Client: The target is a DUF2383 domain-containing protein from Salinimicrobium: MNSHNLKTKQLQLLIEDNFLVAKHCRKTMETIAEVSLRYYFQKLAAKRSQFAMELGTQLNALGGKNPYVPTSTFEKRWSDISEENKLKNVRKSLKLYKQSTRNYKRALSYINDGCCREILIRHKAHFARTVPELKALKNLIKEKQEKAKGQGSHAEIE

The starting minibinder is: SSDLSDESFDDLILRPLNFIRRMRRLVAGGNAQARIIYRKFIRKVDADDEEDDEEDDEDDDDDE

This is the structural model for those sequences.
Amino acid sequence: MNSHNLKTKQLQLLIEDNFLVAKHCRKTMETIAEVSLRYYFQKLAAKRSQFAMELGTQLNALGGKNPYVPTSTFEKRWSDISEENKLKNVRKSLKLYKQSTRNYKRALSYINDGCCREILIRHKAHFARTVPELKALKNLIKEKQEKAKGQGSHAEIE
Amino acid sequence: SSDLSDESFDDLILRPLNFIRRMRRLVAGGNAQARIIYRKFIRKVDADDEEDDEEDDEDDDDDE
Repeated sequence: MNSHNLKTKQLQLLIEDNFLVAKHCRKTMETIAEVSLRYYFQKLAAKRSQFAMELGTQLNALGGKNPYVPTSTFEKRWSDISEENKLKNVRKSLKLYKQSTRNYKRALSYINDGCCREILIRHKAHFARTVPELKALKNLIKEKQEKAKGQGSHAEIE
Repeated sequence: SSDLSDESFDDLILRPLNFIRRMRRLVAGGNAQARIIYRKFIRKVDADDEEDDEEDDEDDDDDE
């Protein structure tokens, strides 16, 4: 099995993964009214796009073809700004970040050279910091939505 | 003037982020107490997330 081919294929998969997550984070941002949360997802999208470009540079140095297209093709559908969509999109972002962590762990089992390895480790550090943030945000949004519903219900009880 | 829901919610979103980031800075600086507090917080967050994962079987798998 050719280790060079395995390495370049892993880099291509990670590039695609980073673009996919960046696209989703932009969709999430666009469906959210809260400024702080929009800015948070805007920064995630930018960071993931930067990761894809960094991996693309490494792939080019190895003679591989970069698989990504820089501009996103926007979805045909409007994302409704609603409490349900907000929680749903944040849940999806968390799921995608967990999957990116697994994808990077797999790629590191095939990639041993120092330069690529250091880049992948730095990217995984971002996931390790971001996953707890996404979990906390998701839990907060879920709690606030339940509180808003319960505020109507609890006022009825009391 | 009990209508602080938007301002309160926007502030509430920032609090867990600011807490996590502050704790990580203290841990990076070698603060052993911050490491204990941060690990405890993460374990709680992980436990809550595990319960949520079991409830969300089919939220969204729409990926075009």

Consultant: All structures and binding effects here are predictions, so experiments might show something different.

Client: The first variant changes the binder's F to Y at position 9, I to M at position 13 and I to E at position 20. In helix 1, F9 rests on the target's E34 and K144, I13 on its E34, L37 and L137, and I20 on its E133. Do these mutations improve binding?

Consultant: No, predicted binding is far worse, and the starting design remains the incumbent. No reliable pose emerges. A glutamate beside the target's E133 could be repelled, but any of the mutations might be responsible.

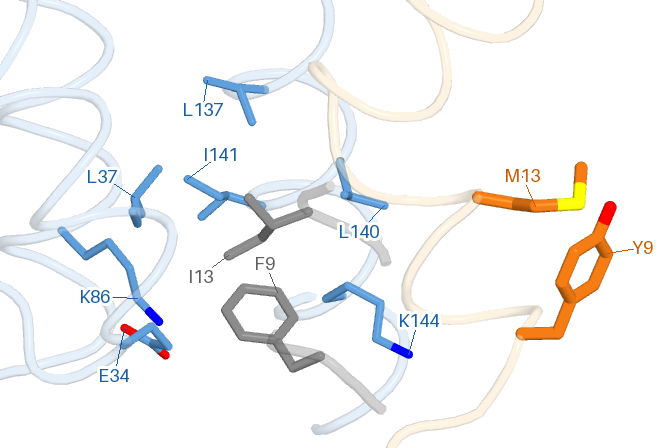
F to Y at position 9 and I to M at position 13, overlaid on the earlier pose near target E34, L37 and K144, with old side chains gray, new ones orange and target residues blue. Here and below, any dashes link polar atoms that lie close in one sampled model; the text goes by what most predictions agree on, which may be fewer bonds.

Client: Take I to L at position 42, E to D at position 55 and D to A at position 62. I42 in helix 2 touches target P132. In the loop, E55 forms a salt bridge with target K142, and D62 has no lasting partner. Does this weaken binding?

Consultant: No, it strengthens predicted binding, and this variant becomes the incumbent. L42 still touches target P132, while D55 and A62 make no stable contact. Binder R24 also loses an unfavorable charge encounter with target R129, which might help, but no single mutation can take the credit.

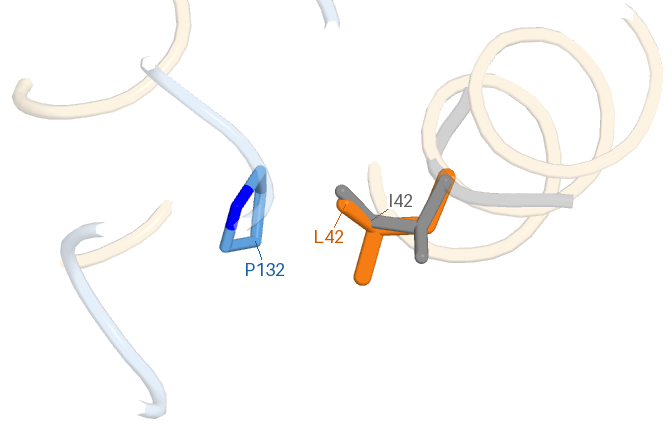
I to L at position 42, beside target P132.

Client: Would you keep or drop D to Y at position 49? This helix 2 aspartate forms salt bridges with target K98, K135 and K138.

Consultant: Drop it; modelled binding suffers badly. The tyrosine lies against target L94, K98 and K135 and hydrogen-bonds to K98, but the salt bridges vanish. Binder R24 also loses its bonds to target R129 and E133. Packing apparently cannot replace a negative charge among these lysines.

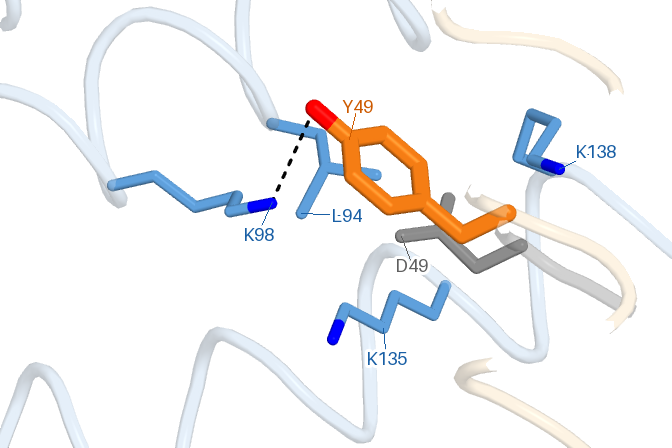
D to Y at position 49, with target L94, K98, K135 and K138.

Client: Next come E to D at position 7 and D to E at position 52. E7 has no regular partner, while D52 in helix 2 pairs with target R91, K138 and K142. Does binding improve?

Consultant: No, it is predicted to worsen. D7 stays free, and E52 keeps the salt bridges and adds packing on target K142, but binder R24 loses its bridge to target E133. The longer acid may nudge the binder, though neither mutation is isolated.

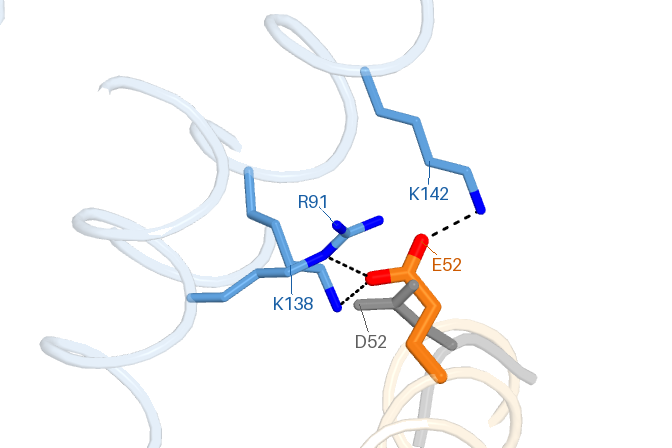
D to E at position 52, among target R91, K138 and K142.

Client: Does D to N at position 49, the aspartate facing target K98, K135 and K138, weaken binding?

Consultant: Yes, in the prediction it does. Asparagine hydrogen-bonds to the target's K138, N139 and K135 backbone, but forms no salt bridges. Since it is nearly the size of aspartate, the loss points to charge as the important property.

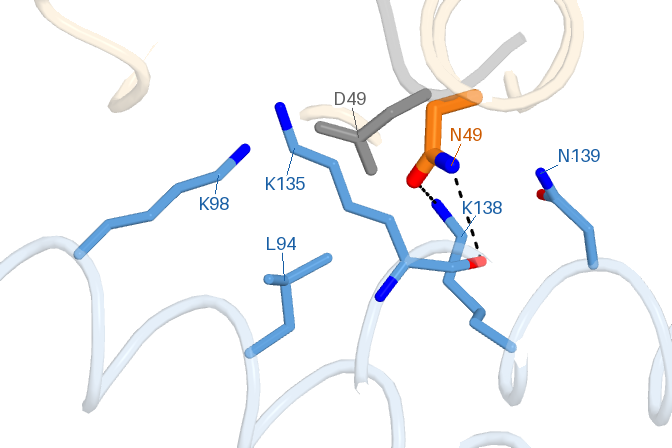
D to N at position 49, near target K98, K135, K138 and N139.

Client: Consider F to Y at position 9, Y to F at position 38 and D to K at position 49. F9 touches target E34 and K144, Y38 in helix 2 grazes target P132, and D49 pairs with the target's lysines. Keep or drop?

Consultant: Drop it; computed binding falls sharply, with no dependable pose. A lysine facing other lysines is a likely cause. Tyrosine at position 9 again accompanies a large loss, but its own effect is unresolved.

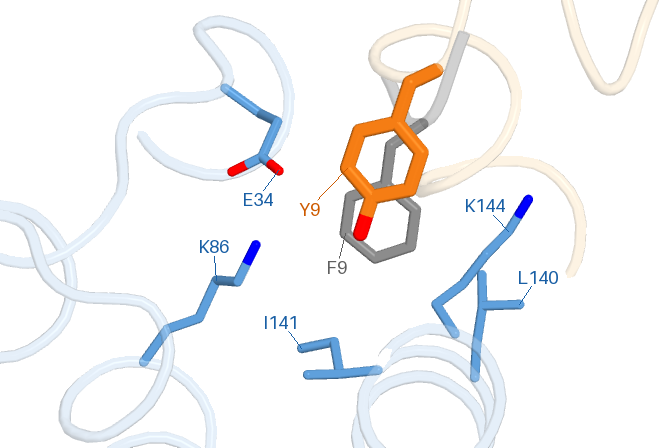
F to Y at position 9, near target E34, L140, I141 and K144.

Client: What about R to K at position 24, D to T at position 48 and D to G at position 49? R24 bonds to the target's R129 backbone and E133, D48 brushes its N139, and D49 meets its lysine cluster. Do these improve binding?

Consultant: No, expected binding is much worse, and the binder cannot be placed with confidence. Glycine removes the charge at position 49 and may loosen helix 2, although the other mutations could contribute.

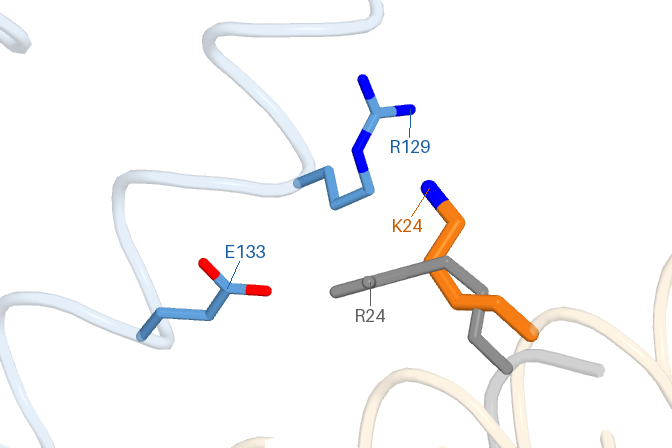
R to K at position 24, beside target R129 and E133.

Client: Do V to T at position 45 and D to I at position 46 weaken binding? From helix 2, V45 leans on target K135 and D46 forms a salt bridge with it.

Consultant: Yes, predicted binding drops steeply, leaving no trustworthy pose. The pair makes a nonpolar contact more polar and removes an acid, so it plausibly undermines both ways of holding that lysine.

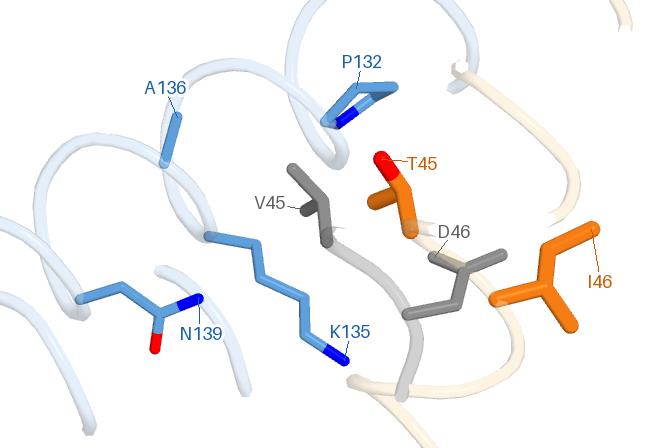
V to T at position 45 and D to I at position 46, near target K135 and A136.

Client: Would you keep I to M at position 20, where the isoleucine rests against target E133?

Consultant: Keep it; modelled binding improves, making this the incumbent. Methionine reaches both P132 and E133 on the target. The pose shifts, bringing binder V45 onto target A136, while binder R24 loses its hydrogen bond to target R129 and sits near that residue's positive charge. The longer, flexible side chain probably fits this surface better.

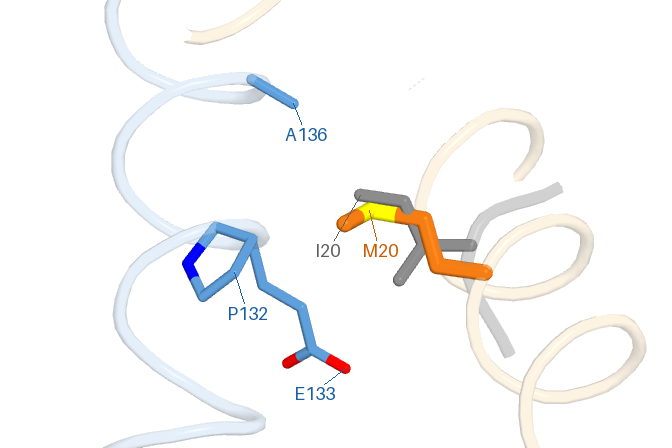
I to M at position 20, with target P132, E133 and A136.

Client: In the loop, take D to E at position 57, E to D at position 58 and D to E at position 61. Only D57 has a consistent partner, target K95. Does binding improve?

Consultant: No, the prediction is roughly neutral, so the incumbent stays. None of the new residues holds the target steadily, suggesting that the salt bridge to K95 matters little.

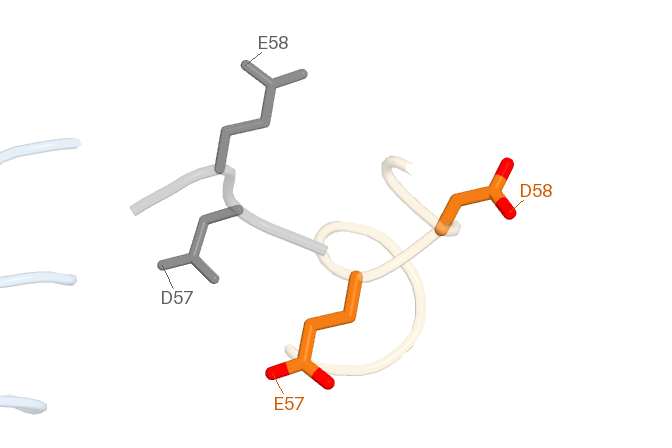
D to E at position 57 and E to D at position 58, with the old binder overlaid on the new pose.

Client: Do P to T at position 16 and D to E at position 61 weaken binding? P16 in helix 1 only skims target A136, and D61 has no stable contact.

Consultant: No, they strengthen computed binding, and both pass into the new incumbent. T16 meets target L140, while E61 stays free. The pose shifts, so binder L12 also reaches L140, and binder D6 pairs with target K144, though close to the target's acidic E34. Replacing proline may regularize the helix, a plausible explanation that this double mutation cannot prove.

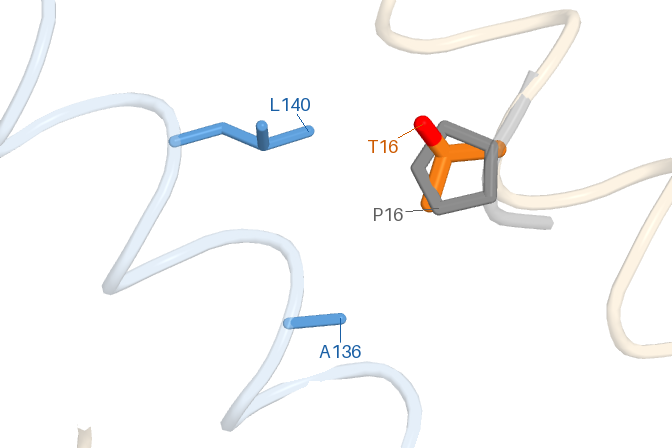
P to T at position 16, beside target A136 and L140.

Client: Now D to E at position 10 and I to V at position 13. D10 hydrogen-bonds to target S36 and the backbone of V35 and S36, and I13 touches target E34, L37 and L137. Keep or drop?

Consultant: Either way; predicted binding hardly shifts, and the incumbent stands. E10 holds target S36 but loses the V35 bond, and V13 loses target E34 but keeps both leucines. Binder R24 regains its bond to the target's R129 backbone. The essential contacts seem to survive.

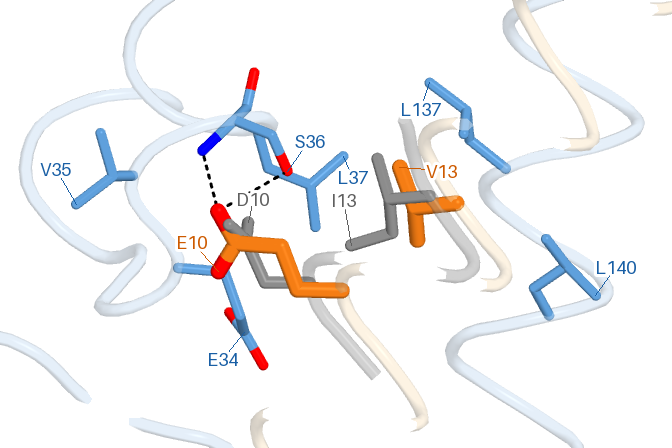
D to E at position 10 and I to V at position 13, near target S36, L37 and L137.

Client: Do S to A at position 5 and E to D at position 64 improve binding? Neither original residue steadily touches the target.

Consultant: No, the modelled effect is about neutral, and neither is carried forward. The new residues also lack lasting contacts, which probably explains it.

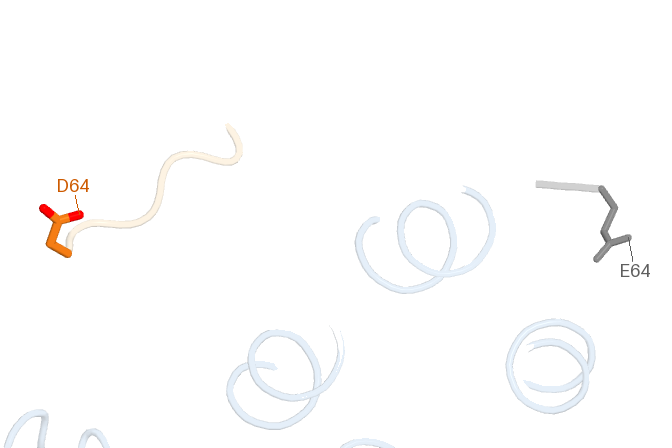
E to D at position 64, with the old binder superimposed on the new pose.

Client: Take I to V at position 13, M to I at position 20 and D to A at position 48. I13 touches target E34, L37 and L137, M20 covers target P132 and E133, and D48 grazes target N139. Does this weaken binding?

Consultant: No, predicted binding looks unaffected, and the incumbent stays. V13 loses target E34, I20 loses target P132, and A48 still grazes N139. The contacts don't explain why undoing the earlier methionine gain costs so little here.

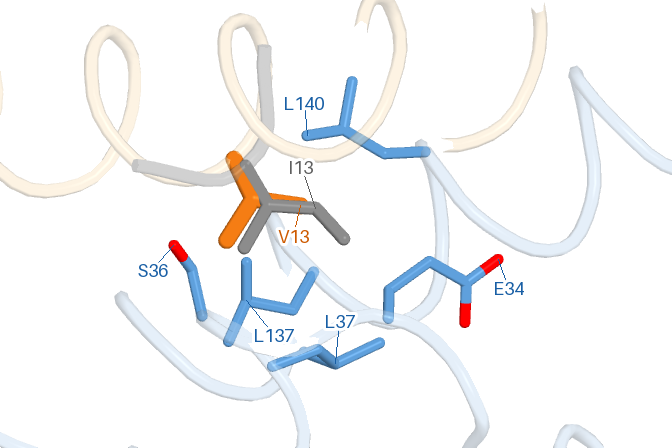
I to V at position 13, near target E34, L37 and L137.

Client: Would you keep D to E at position 10 alone? The aspartate sits against target E34 and bonds to V35 and S36.

Consultant: Either way; computed binding is about level, so the incumbent retains aspartate. Glutamate preserves those hydrogen bonds and adds packing on target V35. Either acid appears to serve.

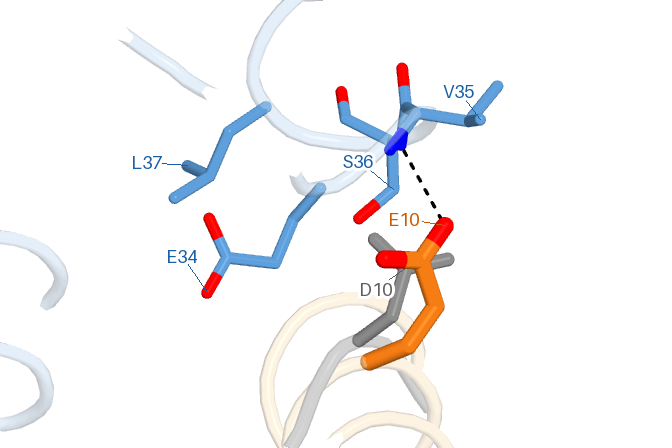
D to E at position 10, beside target E34, V35 and S36.

Client: Do R to H at position 21 and V to D at position 45 improve binding? R21 has no firm partner, while V45 lies on target K135 and A136 and bonds through its backbone to target N139.

Consultant: No, they make predicted binding worse. H21 stays free, and D45 touches target A136 and bonds to N139 but loses K135. New contacts elsewhere, including binder E51 with target K142, evidently don't compensate. Losing valine's nonpolar packing is a likely cause, though the histidine may contribute.

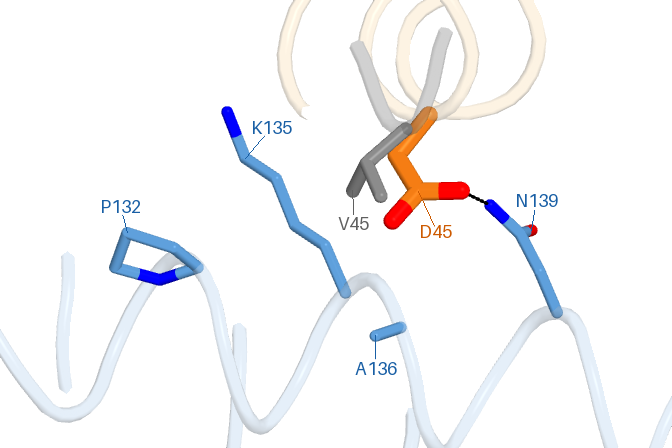
V to D at position 45, near target K135, A136 and N139.

Client: Which design comes out best overall?

Consultant: The incumbent, carrying T16, M20, L42, D55, E61 and A62. It is predicted to bind far better than the start, with a confidently modelled interface: SSDLSDESFDDLILRTLNFMRRMRRLVAGGNAQARIIYRKFLRKVDADDEEDDEDDDEDDEADE

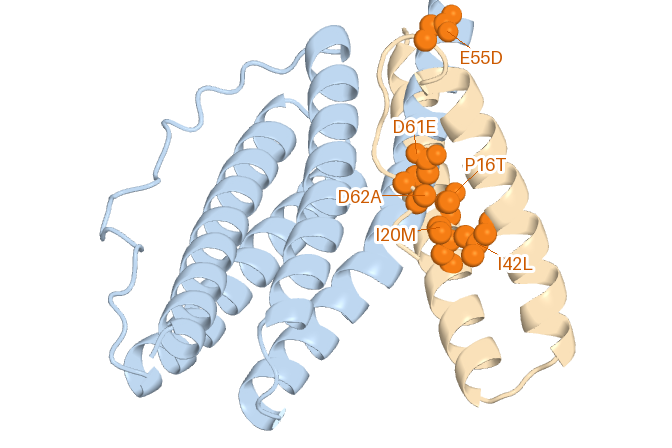
The final complex, with the target pale blue, the binder pale orange and side chains that differ from the start as orange spheres.

Client: What does this target want from a binder?

Consultant: The predictions favor acids on helix 2, with D46, D49 and D52 facing the target's R91, K98, K135, K138 and K142. The evidence is clearest at position 49, where even asparagine loses ground. Nonpolar valine seems to suit position 45.

On helix 1, they favor hydrophobic F9, L12, I13 and L17 over the target's L37, Y40, L137, L140 and I141, with valine tolerated at position 13. Either acid at position 10 can hold target S36, and R24 pairs with target E133. Methionine at position 20 helps in at least one setting, and threonine probably suits position 16 better than proline.

They argue against removing or reversing the charge at position 49. More tentatively, since these come from combined mutations, avoid tyrosine at 9, glutamate at 20 or 52, polar residues at 45 and loss of the acid at 46. Exchanging acids in the binder's tail appears to offer little.